The target was an MmcQ/YjbR family DNA-binding protein from Stomatobaculum longum, possibly a single domain of it.

Target sequence: MTRQELFVLAQQKYGTAPEYPWQDDNAVLRRKDNEKWYAVVLKVAASKLGLTETGEIELLNVKCDPVLLASLRTQAGYFPAYHMNKEKWLSVCLGAPALDAAIADLLALSYELTGPKKRG

Starting design, a 94-residue minibinder: SEDEEDEEELEEYVVELLRELMPDDEDPAYFVLRRLGFSARESARIVAAYARAAERGEDPDATARALIRRFARRNRREILRRWREMRRRRRARQ

Backbone model:
Amino acid sequence: MTRQELFVLAQQKYGTAPEYPWQDDNAVLRRKDNEKWYAVVLKVAASKLGLTETGEIELLNVKCDPVLLASLRTQAGYFPAYHMNKEKWLSVCLGAPALDAAIADLLALSYELTGPKKRG
Amino acid sequence: SEDEEDEEELEEYVVELLRELMPDDEDPAYFVLRRLGFSARESARIVAAYARAAERGEDPDATARALIRRFARRNRREILRRWREMRRRRRARQ
């Protein structure tokens, strides 16, 4: 899933386009109804993720429930959230087609979790 | 001084993010604080203090501004360098 493919998916499913608050590579997807961030796309130096490779990794940050987050964050292609609350957010690598289905599911979960709060 | 003015501008930017979306959404302010070089603990404490002050009917803007200023002292030079970079990119899109 590339950044561009992700944005096409978000436009199709939620009618939202990426925002660039700082006019750099940090892209934000916000819900239209409550303006909450449901995804952040950014580049990070691989060394900041504890990797030995050089260059940058493109990450998608999504909100995730605690059980799934704990299961995924140690698996290949997943990291503790970069620059987000690690207890609520998960980072997943973009650019690998093998993760396309998982990324689509995680995006949908994040959109649901950032929705208006329901009376319990 | 130029540093003091830039610090005030940074503080106001973060406070505006908090004011727009708190208490329901700490994430934009937390993300910005982390990008600027505040620690995870410092960032969490700032957003939590804002929420507590708002809940108690105190002055949440002043509370957050004071904590941002206090915690920035630990890494002031780097935080200001990062703020100036972020601000430059924002201004390029005018």

The site on the target consisted mostly of loops, contributing P21 to D24, N26, E35 to W37, H83 to K86 and K88, together with the strand residues V40, L42 and W89. The binder met it mainly with helices 2 and 5. Every structure and effect on binding described here was a model's prediction, not a measurement.

Each candidate was made from the running best, initially the starting design, and compared with it. Changes always refer to the binder.

The first candidate, D24T+D27L, gave a large predicted loss. The binder's loop residue D24 had only grazed the target's K36, but D27 in helix 2 had lain against the target's M84 and W89 and hydrogen-bonded to W89. Leucine cannot make that bond, a plausible cause, though the changes were not separated and no reliable pose emerged.

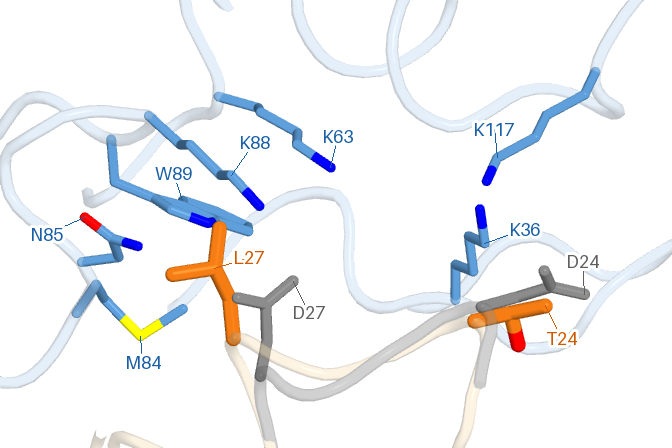
D24T+D27L overlaid on the earlier pose near the target's K36, M84 and W89, with old side chains gray, new ones orange and target residues blue. These views use one predicted model apiece and draw its polar contacts as dashes; some don't hold up in repeat predictions, and the text doesn't count them.

Y30G left computed binding about level. The tyrosine, in helix 2, had rested on the target's H83, M84 and N85, whereas glycine made no lasting contact. The binder adopted a different pose, so this did not show that the ring was dispensable in the original one.

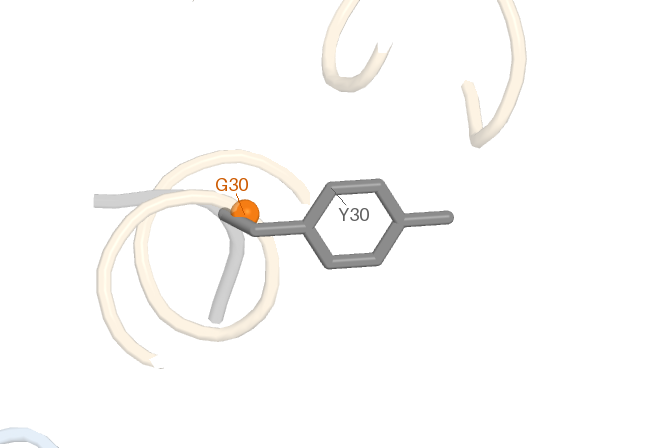
Y30G, with the old binder overlaid on the new pose and no target residue close enough to draw.

D27V+P28K was computed to be strongly unfavorable, and the binder could not be placed with confidence. Valine removed the group that bonded to the target's W89, while lysine put a long, charged chain where proline had met the target's W37. Either could have been responsible.

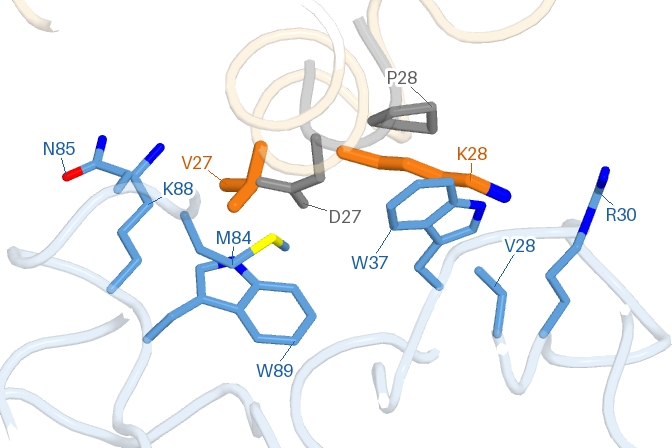
D27V+P28K overlaid on the earlier pose near the target's W37, M84 and W89.

With P28H alone, computed binding fell sharply and the pose became uncertain. Proline's compact ring had sat against the target's W37 near the start of helix 2, and a larger, polar imidazole presumably fitted there poorly.

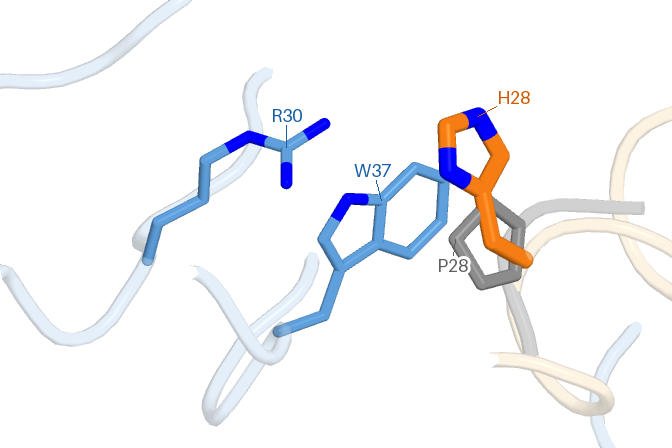
P28H beside the target's R30 and W37.

P28L also underperformed badly in silico, with no dependable pose. Since leucine is nonpolar, hydrophobicity alone was apparently not enough against the target's W37. Proline's small size, or its restraint of the backbone, probably mattered.

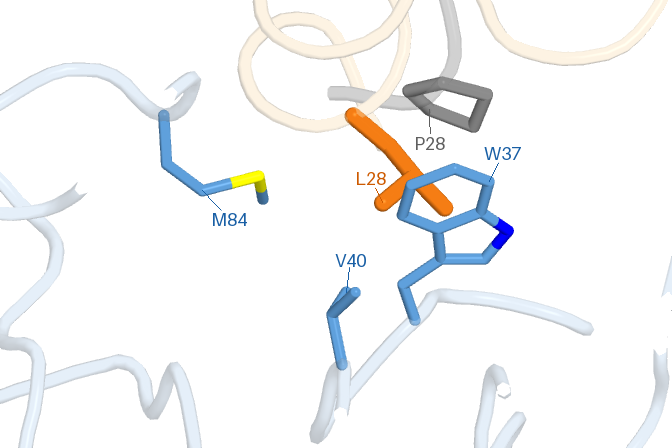
P28L overlaid on the earlier pose near the target's W37, V40 and M84.

F31S+R90W brought a large predicted loss and no convincing complex. F31 in helix 2 had filled a largely hydrophobic pocket formed by the target's W22, W37, V40, L42, H83 and M84, which a small, polar serine could hardly occupy. That was the likelier cause, although R90 in helix 5, which had touched the target's W22, changed too.

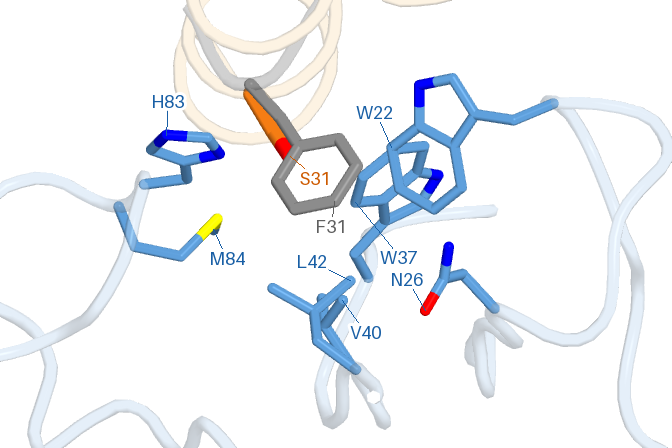
F31S among the target's W22, W37, V40, L42, H83 and M84.

For L21R+Y30K, computed binding went far down, leaving the pose unresolved. L21 in helix 1 had made no persistent target contact, while Y30 had covered the target's H83 to N85. The added positive charges may have been unwelcome near this lysine-rich site, or arginine may have disturbed the binder's fold.

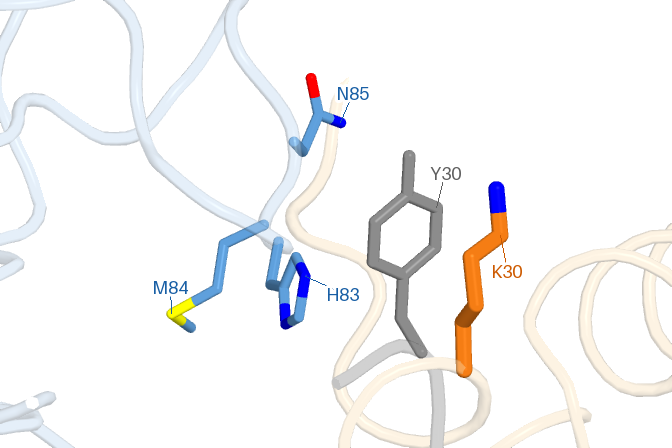
Y30K beside the target's H83, M84 and N85.

Y13W+R89K was computed to be unfavorable. In helix 1, tryptophan lost tyrosine's hydrogen bond to the target's W22. In helix 5, lysine only brushed the target's W22 to D24, where arginine had leaned on D24. The binder's D27 gained salt bridges to the target's K63 and K88 but left M84, and the binder's R90 left W22, suggesting that new charge pairs did not repay the lost contacts.

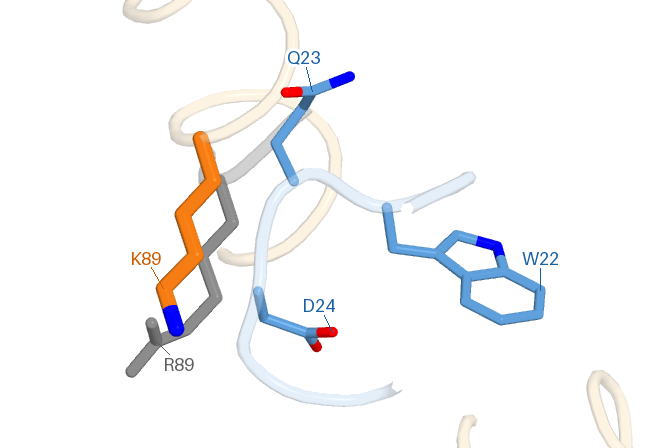
R89K near the target's W22, Q23 and D24.

Y30W+R35A underperformed by a wide margin in silico and yielded no trustworthy pose. R35 in helix 2 had lain against the target's W22 and H83 and formed a salt bridge with its D24. Alanine could replace little of that, but the simultaneous enlargement of the ring facing the target's H83 to N85 left the cause open.

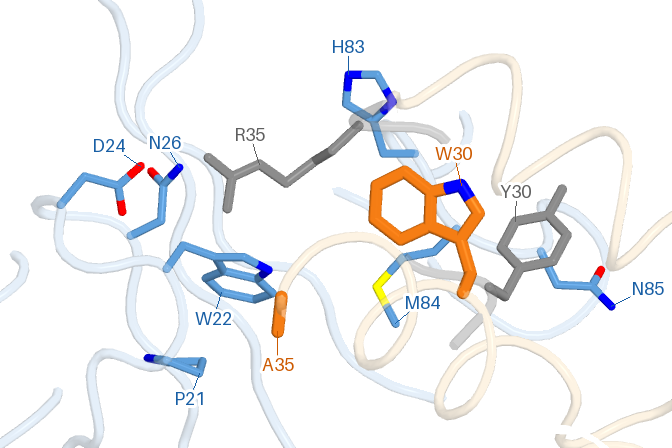
Y30W+R35A near the target's W22, D24, H83, M84 and N85.

R35N was computed to be roughly neutral. Asparagine gave up arginine's packing and its salt bridge to the target's D24, and instead hydrogen-bonded to the target's H83. The salt bridge thus seemed replaceable.

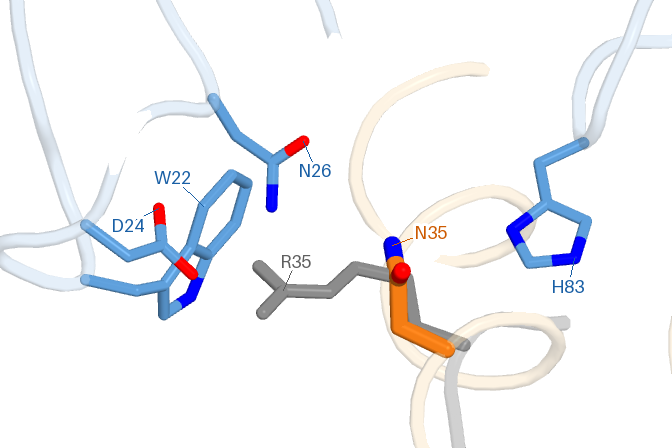
R35N near the target's W22, D24 and H83.

L21Y+R35A produced a predicted loss. Tyrosine made only glancing contact with the target's R30 and E35, and alanine scarcely reached its H83. Unlike asparagine, alanine offered little in exchange for arginine's contacts, which may explain the result, though it was never tested alone.

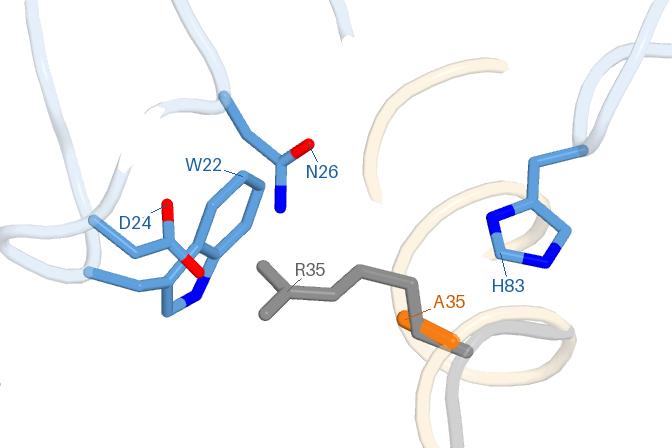
R35A near the target's W22, D24 and H83.

D25N+R35M gave a predicted gain and became the running best. Methionine kept contact with the target's W22 without the salt bridge, and its flexible, nonpolar chain plausibly suited the indole ring. In the binder's loop, N25 only skimmed the target's E35 and K36, where aspartate had rested on K36. The binder's D27 also gained contact with the target's W37. Neither change could be credited alone.

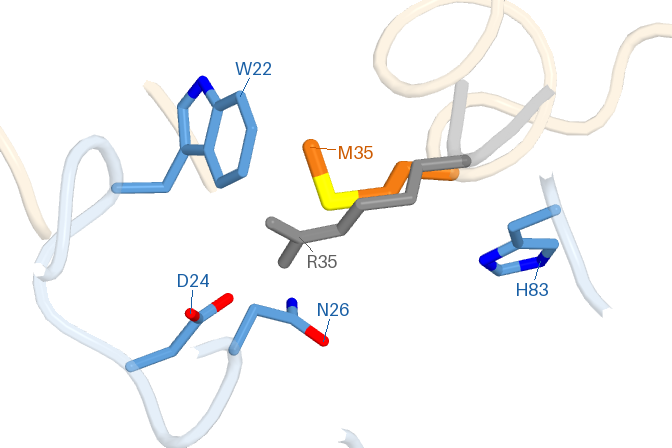
R35M near the target's W22, D24 and H83.

Y30W, now on its own, outperformed the running best in silico and was carried forward. Tryptophan lay on the target's M84 and N85 but no longer on H83, and a backbone hydrogen bond from the binder's D24 to the target's K36 disappeared. The contacts did not explain the gain, though the broader ring may have covered M84 better. This change had fared very differently alongside R35A, so context evidently mattered.

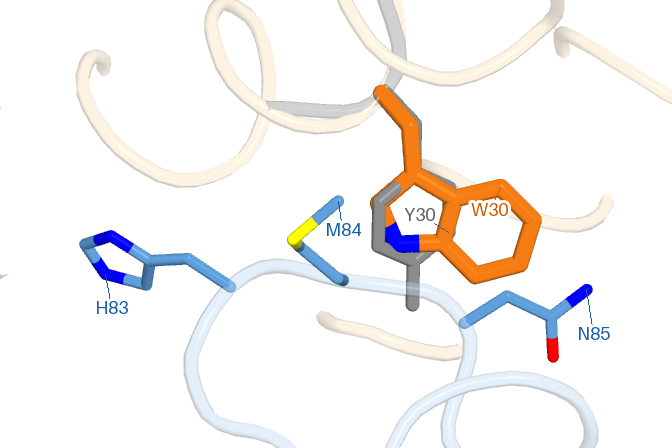
Y30W beside the target's H83, M84 and N85.

With E26D, computed binding went down. The glutamate in helix 2 had made both a hydrogen bond to the target's N85 and a salt bridge to its K88. Aspartate kept only the salt bridge, presumably because it was one methylene too short to serve both partners.

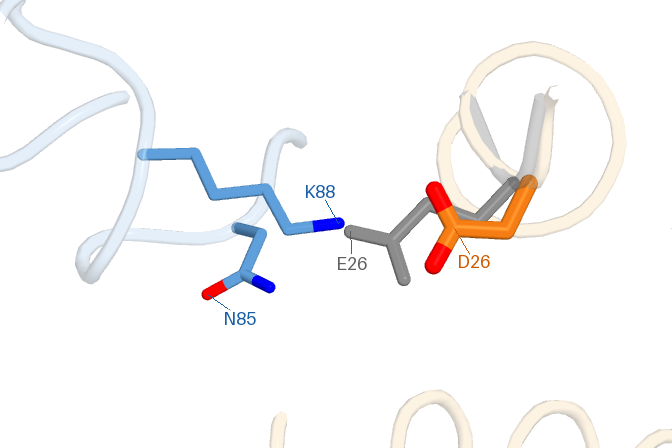
E26D beside the target's N85 and K88.

A40D+R90L was computed to be favorable and became the running best. In helix 3, aspartate formed a salt bridge with the target's K86, where alanine had made no regular contact. Leucine settled against the target's W22, whereas arginine had by then only grazed its P21 and Q23. The binder's R89 also picked up the target's Q23. Both changes made chemical sense, but their shares were unknown.

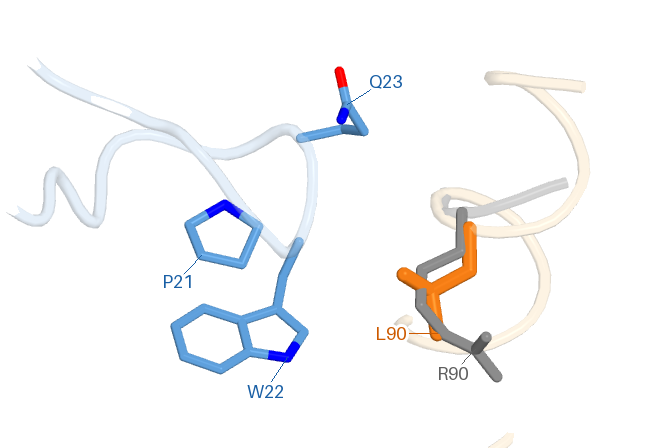
R90L near the target's P21, W22 and Q23.

Y13L+D27F led to a large predicted loss, with no credible pose. The pair removed the groups that hydrogen-bonded to the target's W22 and W89. Phenylalanine may also have crowded the space where aspartate had fitted among the target's W37, M84 and W89.

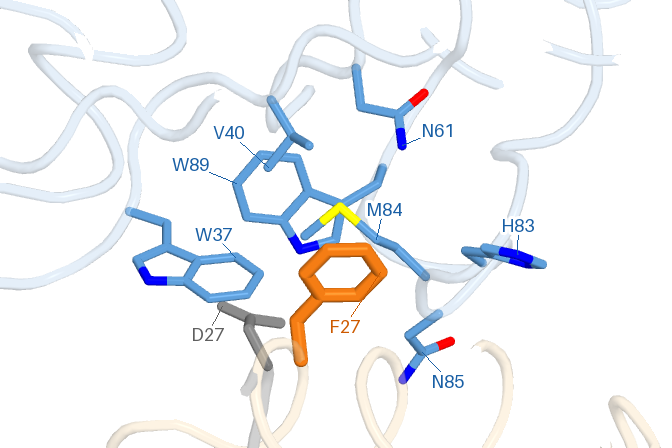
D27F overlaid on the earlier pose near the target's W37, M84 and W89.

Computed binding dropped steeply with R34S+M35P. Serine kept arginine's contact with the target's H83 and added a hydrogen bond, while proline touched H83 instead of W22. The binder's D40 drew against the target's K86, but Y13 and M86 of the binder lost the target's W22, and F31 lost the target's L42. Proline this far into helix 2 probably distorted it and loosened the surrounding interface.

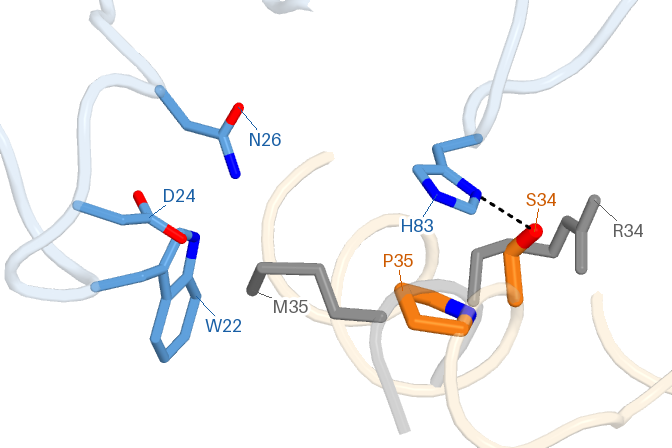
R34S+M35P near the target's W22, D24 and H83.

R93A made essentially no predicted difference and was not kept. At the end of helix 5, alanine touched the target's Q23 as arginine had, suggesting that the long, charged chain added little.

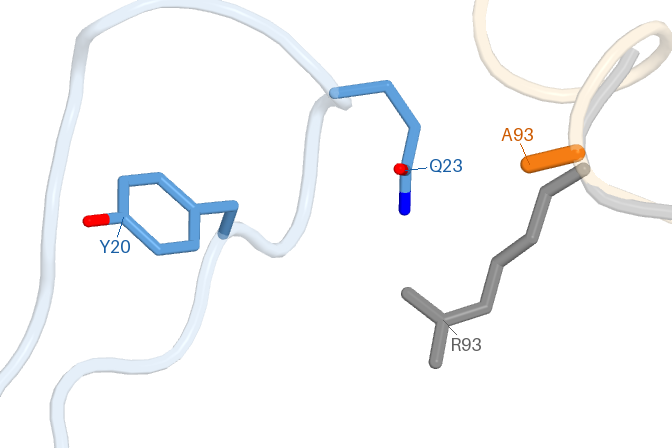
R93A near the target's Y20 and Q23.

Y13F+W30Y underperformed in silico. Phenylalanine still touched the target's W22 but lacked the hydroxyl for the hydrogen bond, and tyrosine regained the target's H83 while undoing an earlier favorable change. The binder's F31 and M86 lost the target's L42 and W22, respectively, and the binder's R82 came near the like-charged K48 of the target. Both changes may have contributed.

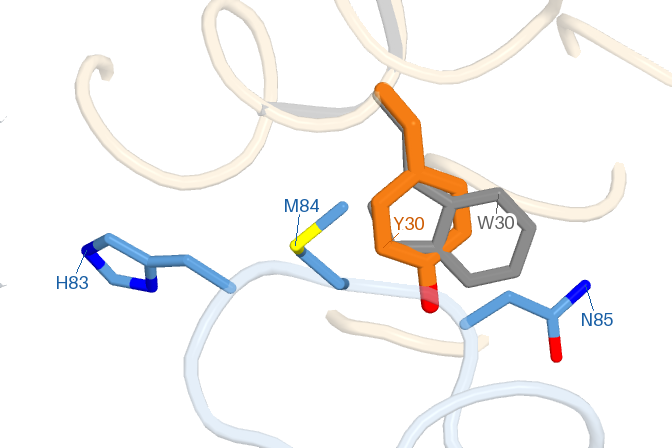
W30Y beside the target's H83, M84 and N85.

The overall best design carried D25N+Y30W+R35M+A40D+R90L. It far outperformed the starting design in silico, and its interface was predicted with confidence.

Final design: SEDEEDEEELEEYVVELLRELMPDNEDPAWFVLRMLGFSDRESARIVAAYARAAERGEDPDATARALIRRFARRNRREILRRWREMRRRLRARQ

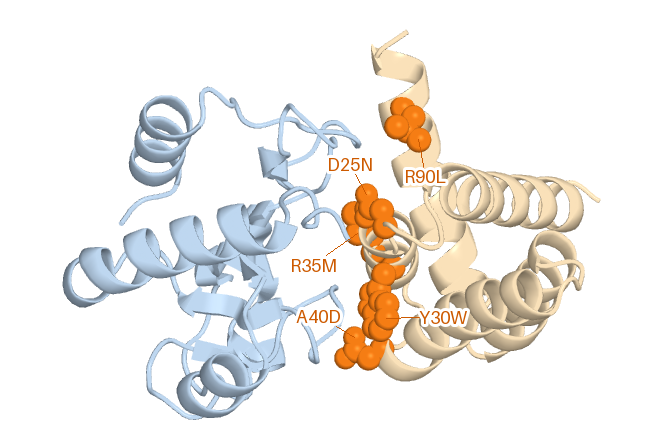
The final complex, with the target pale blue, the binder pale orange and side chains that differ from the start as orange spheres.

The predictions favored an interface centered on helix 2, with F31 in the hydrophobic pocket, a compact P28 against the target's W37, and a broad W30 over the target's M84 and N85. The target's W22 was best served by nonpolar binder residues (V32, M35, M86 and L90) and a hydrogen bond from Y13. Around this core, the favored design placed acids on the binder: D27 bonding to the target's W89, a full-length E26 reaching its N85 and K88, and D40 pairing with its K86. The binder's arginines at 35 and 93 appeared replaceable.

The clearest things to avoid were larger side chains at binder position 28 and a shorter acid at 26. On the weaker evidence of paired changes, the predictions also disfavored a nonpolar residue at 27, a small polar one at 31, lysine at 30, alanine or proline at 35, and replacing the tyrosine at 13.